# Substitutions in a minibinder against an AlpA family phage regulatory protein

The target is an AlpA family phage regulatory protein from Bacillaceae.

Target sequence: MEGGEVMAKLGYARASTGKQTLDKQISFLTESGCYKIFTDIQNNTEKEGLKAMLEYAREGDIVIVYKLDRLAKSIQDLHRITNELKEREIDLISLTQNIDTSAERGGMVFHMIEVCAEFERELIVERIKAGIENAREKGVKLGRKEANRLLKEKAYELYRSGEYTMKEITQATGLARATIYRYIEQKKSIE

Starting binder sequence: DKEDKELLKQLKNLMSLFEYWRKKELKEDKKDGGNKEISKYQLEELKEFLEELLKDFEEELKK

Every structure and binding outcome described here comes from prediction, and none has been measured.

## 1. Y41K

Y41K, in the binder's second helix, is predicted to boost binding. The tyrosine only grazes target E126, whereas the lysine forms a salt bridge with it. A flexible, positively charged side chain probably makes better use of this acidic neighbor than an aromatic ring does. Other contacts shift too, with binder E25 gaining a salt bridge to target R127. The variant becomes the best design so far.

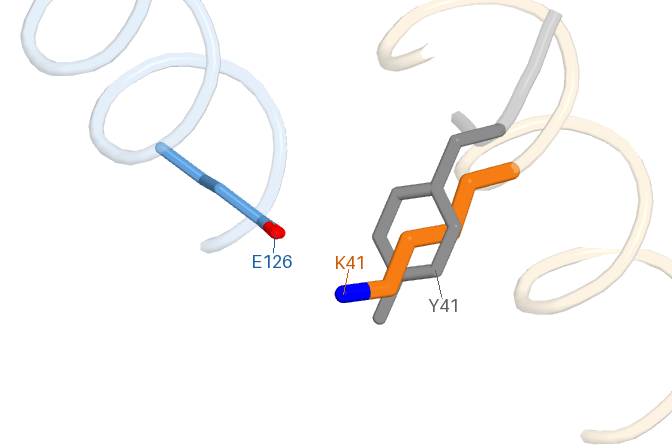
Y41K beside target E126, with the old side chain in gray, the new one in orange and target residues in blue. These views use one predicted model apiece and draw its polar contacts as dashes; the text counts only contacts that most of the models share.

## 2. F49H

F49H, also in the second helix, is predicted to diminish binding relative to the best design so far. The phenylalanine lies against target V115, C116 and F119, a largely nonpolar stretch of helix. Histidine keeps only the contact with F119. Its smaller, more polar ring seems a poor match for a surface that offers little hydrogen bonding in return for lost water. F49 stays.

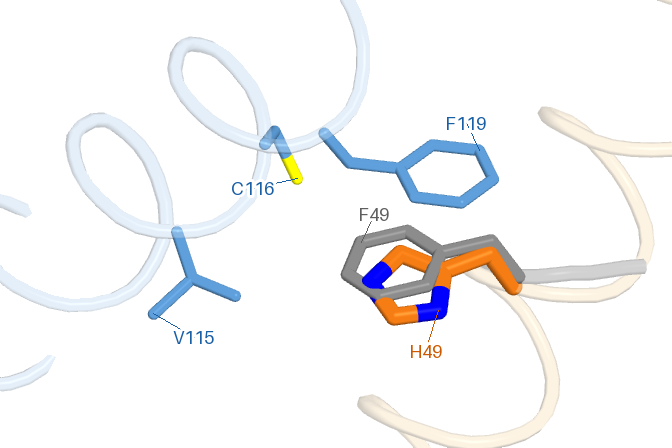
F49H with target V115, C116 and F119.

## 3. F18L

With F18L in the binder's first helix, predicted binding diminishes. The phenylalanine reaches target I75, L78, I113 and C116, while leucine holds I75 and C116 but loses the others. Farther along the helix, binder L11 and L14 lose contact with target V109 and I99, respectively. Leucine is still hydrophobic, so the likely cost in this setting is less complete filling of the site. The substitution is not kept.

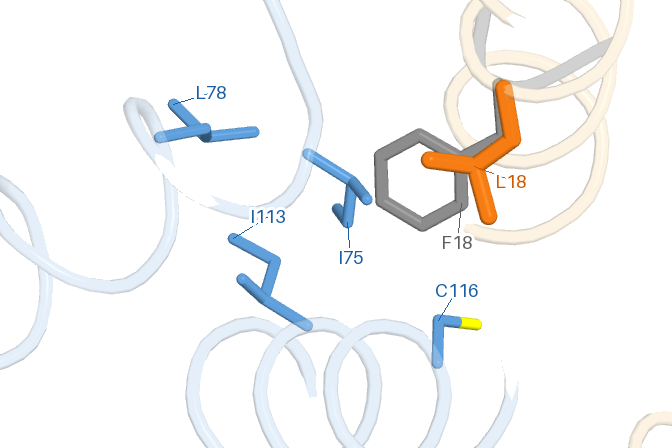
F18L among target I75, L78, I113 and C116.

## 4. L50M

L50M, in the second helix, is predicted to boost binding. Leucine sits at the edge of contact with target C116, and methionine settles against it. The longer, unbranched side chain plausibly closes a small gap, and its polarizable sulfur suits a cysteine neighbor. M50 joins K41 in the best design so far.

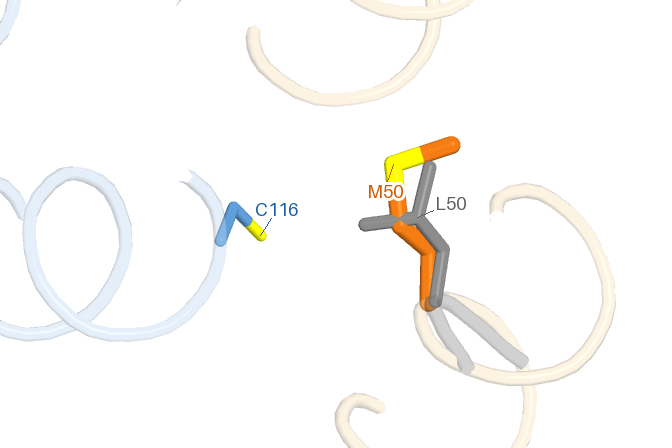
L50M next to target C116.

## 5. F49H

F49H, now made in the presence of M50, is again predicted to diminish binding. As before, histidine retains target F119 and gives up V115 and C116. A salt bridge appears between binder D29 and target R127, while binder Q42 loses its hydrogen bond to that arginine. Methionine's contact with C116 apparently cannot stand in for the neighboring phenylalanine, which is retained.

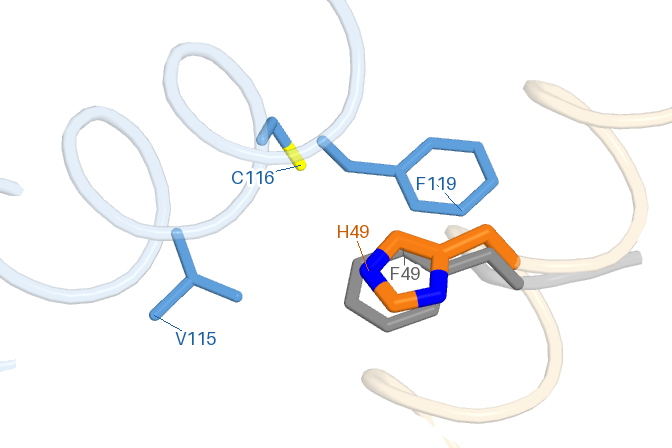
F49H in the M50 background, with target V115, C116 and F119.

## 6. E3D

E3D, near the start of the first helix, leaves predicted binding essentially unchanged. Both glutamate and aspartate lie close to target E104. Shortening the side chain preserves its negative charge, so any repulsion presumably persists. The best design so far keeps E3.

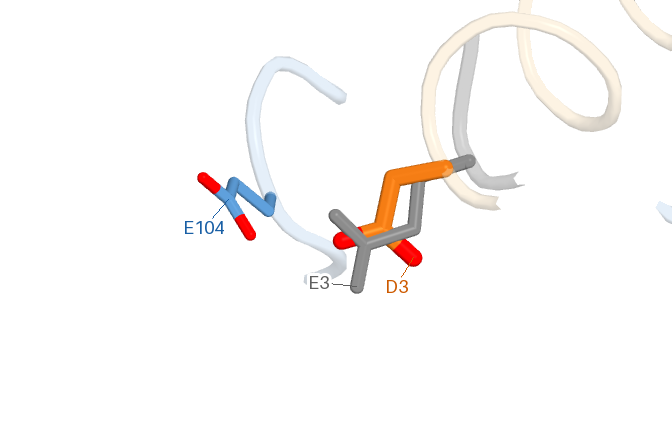
E3D near target E104.

## 7. W21Q

W21Q, in the first helix, is predicted to diminish binding sharply. The tryptophan spreads across target D69, A72, K73, S74, I75 and L78, and hydrogen-bonds to the backbone of K73. Glutamine still touches K73 and S74 and makes backbone hydrogen bonds to A72 and I75, but the broad packing is gone. Those polar bonds seem unable to replace an indole that covers both a loop and the hydrophobic helix residues beside it. W21 stays.

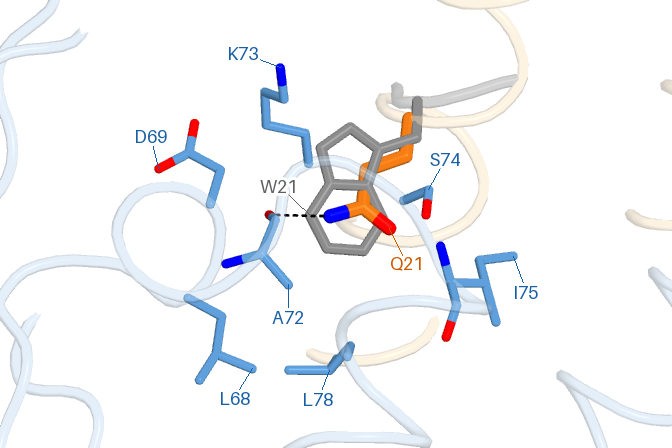
W21Q with target L68, D69, A72, K73, S74, I75 and L78.

## 8. F49T + L53V + L61H

Together, F49T + L53V + L61H in the second helix are predicted to diminish binding greatly. Threonine merely brushes target V115 and F119, leaving the phenylalanine's patch poorly covered. V53 keeps the contact with target V115 and adds M112, and H61 hydrogen-bonds to target R105, which the leucine hardly reached.

Losing F49 is a plausible cause, given the histidine variants. However, threonine and valine are both β-branched and less favorable in helices, and the effects cannot be separated. None of the substitutions is kept.

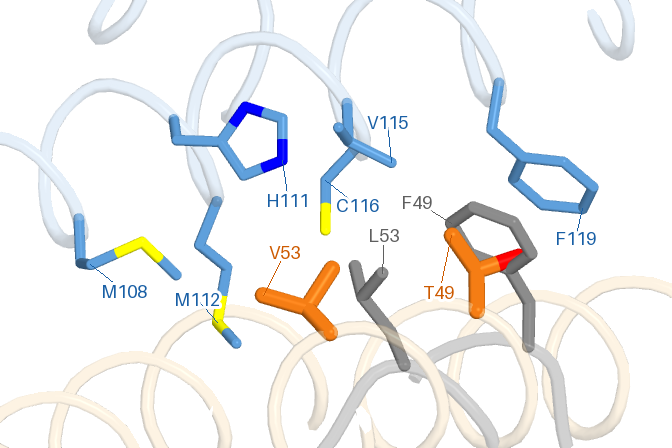
L53V and F49T with target M108, H111, M112, V115, C116 and F119.

## 9. L7E + L14W + F49Y

L7E + L14W + F49Y, spanning both binder helices, is predicted to diminish binding severely. Beforehand, L7 rests against target M108, L14 against I99 and I113, and F49 against V115, C116 and F119. The variant cannot be placed reliably on the target, so its contacts are unknown. A charge beside methionine, a bulky indole in a leucine's space and a hydroxyl on a nonpolar patch could each be disruptive. The set is discarded.

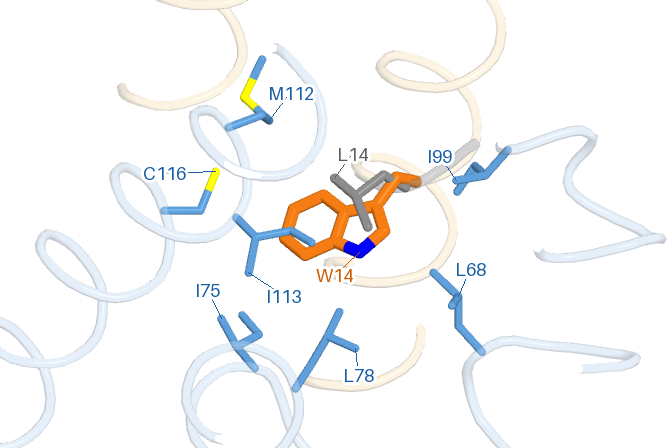
L14W, with the variant overlaid on the earlier design's pose, among target L68, I75, L78, I99, M112, I113 and C116.

## 10. R22E

The charge reversal R22E, in the first helix, is predicted to boost binding. Arginine forms a salt bridge with target E120 but lies near the positive R127. Glutamate inverts this arrangement, pairing with R127 while sitting against the negative E120.

Each residue thus has an attractive and a repulsive neighbor, and charge alone does not explain the preference. Accompanying gains may contribute: binder L26 now contacts target R127, and binder Q10 hydrogen-bonds to the backbone of target N98. E22 is carried into the best design so far.

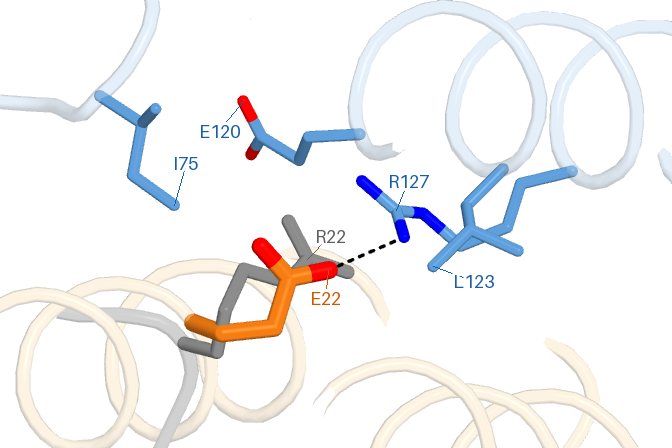
R22E with target I75, E120, L123 and R127.

## 11. E45R

Predicted binding holds about level with E45R, in the second helix. Both side chains touch target F119, and arginine turns a like-charge encounter with target E126 into a salt bridge. The contacts do not explain why this brings no clear gain, although an exposed ion pair often yields little once the cost of displacing water is paid. E45 remains.

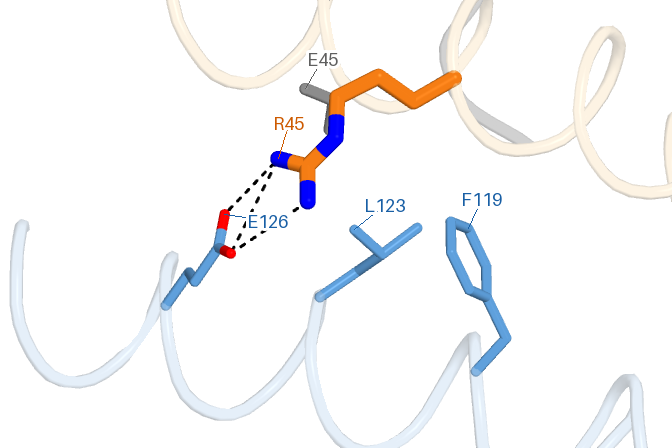
E45R with target F119, L123 and E126.

## 12. F18Y + L26I + L46R

The combination F18Y + L26I + L46R is predicted to diminish binding. In the first helix, Y18 hydrogen-bonds to target E120 but loses the phenylalanine's contacts with L78 and I113, and I26 no longer holds target R127. In the second, R46 keeps the leucine's contact with target F119, adds L123 and pairs with E120, at the price of approaching R127.

The bridge from binder E22 to target R127 disappears, as does the contact of binder M50 with target C116. New polar interactions may have displaced more useful ones, though no single substitution can be blamed. The best design so far stands.

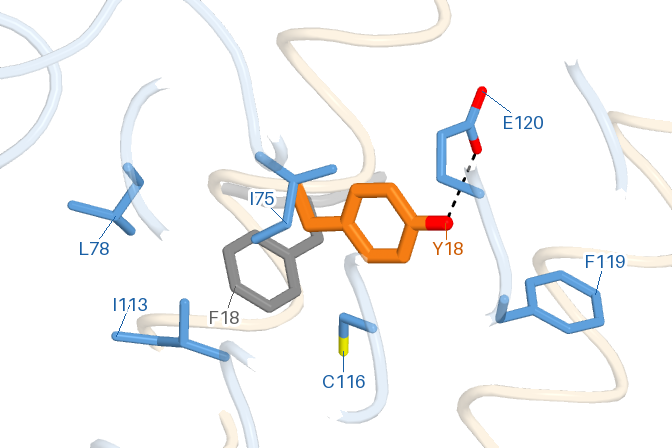
F18Y with target I75, L78, I113, C116, F119 and E120.

## 13. L14I + L17I + L61T

Predicted binding diminishes with L14I + L17I + L61T. In the first helix, I14 adds target V109 and M112 to the leucine's partners, I99 and I113, but I17 keeps only a faint contact with target L68. Near the end of the second helix, T61 loses the leucine's contact with target R105. Binder F18 also trades target L78 for F119 and E120. Branching close to the backbone may alter both reach and helix stability, outweighing the extra packing at position 14. The leucines are retained.

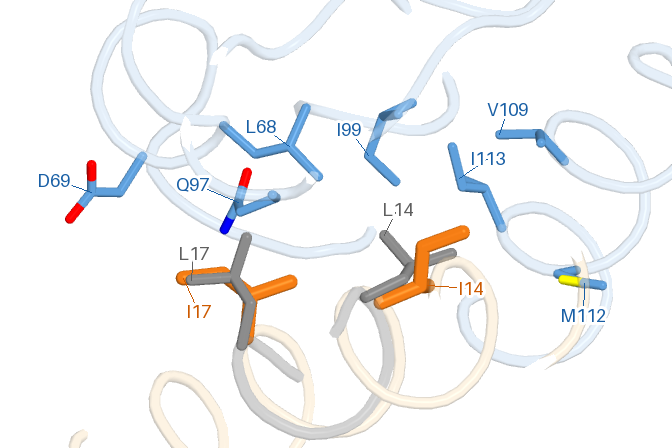
L14I and L17I with target L68, D69, Q97, I99, V109, M112 and I113.

## 14. F18L + Y20K + D29Y

F18L + Y20K + D29Y, all in the first helix, is predicted to boost binding. L18 again keeps target I75 and C116 while losing L78 and I113. K20 forms a salt bridge with target D69, where the tyrosine had no lasting contact. Y29 lies against target R127, which the aspartate scarcely touched, and aromatic rings are well suited to arginine's flat, charged group.

Since F18L alone was unfavorable in an earlier background, the other substitutions may more than offset its cost, but their shares are unresolved. All three enter the best design so far.

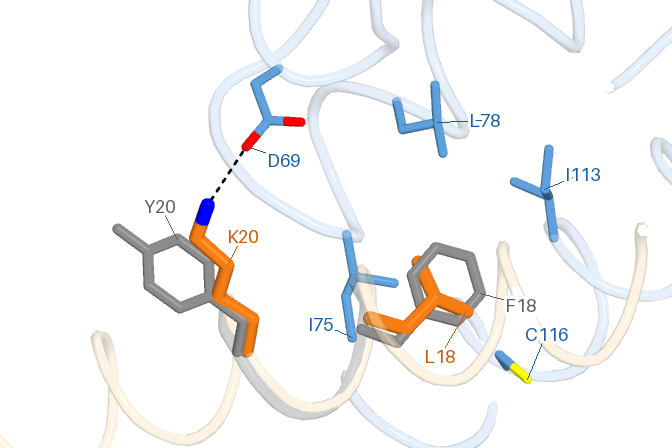
F18L and Y20K with target D69, I75, L78, I113 and C116.

## 15. Y29F

Y29F, in the first helix, makes no appreciable difference to predicted binding. Phenylalanine meets target R127 as tyrosine does, suggesting that the hydroxyl adds little to the ring's contact. Y29 is kept.

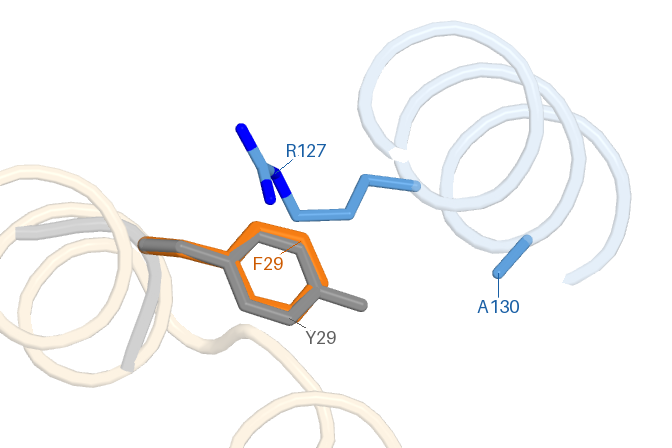
Y29F with target R127 and A130.

## What the target asks of a binder

The best design overall is variant 14, carrying F18L + Y20K + R22E + D29Y + Y41K + L50M. Its interface is modelled with confidence, and it is predicted to bind far better than the starting design.

Final binder sequence: DKEDKELLKQLKNLMSLLEKWEKKELKEYKKDGGNKEISKKQLEELKEFMEELLKDFEEELKK

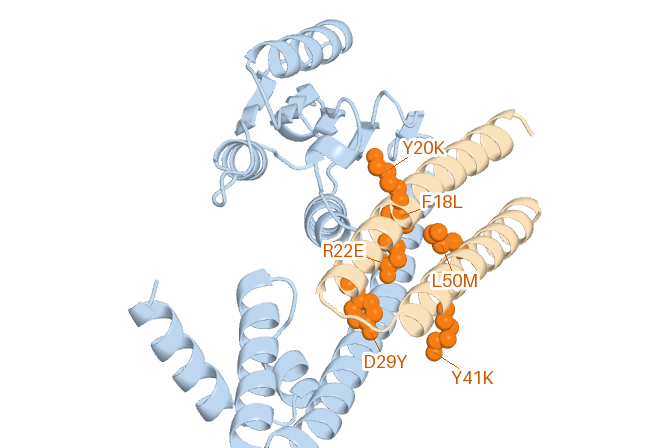
The final complex, with the target in pale blue, the binder in pale orange and side chains that differ from the start as orange spheres.

The predictions favor a hydrophobic center with aromatic anchors: binder W21 over target A72 to I75 and L78, and binder F49 over target V115, C116 and F119. Binder M50 supplies extra reach toward C116, and binder leucines 7, 11, 14, 17 and 53 cover target L68 and the helix face from M108 to V115. At binder position 18, phenylalanine fills more space, though leucine is tolerated in the final combination.

At the rim, they favor binder E22 paired with target R127 and, as part of a combined change, binder K20 beside target D69 and an aromatic ring at binder position 29 against R127. Lysine is preferred to tyrosine at binder position 41, although its bridge to target E126 is not evident in the final model.

The predictions argue against smaller, polar replacements for W21 or F49 and, less conclusively, against β-branched substitutions along the contacting helices. They also give little reason to sacrifice nonpolar packing for an added hydrogen bond or salt bridge.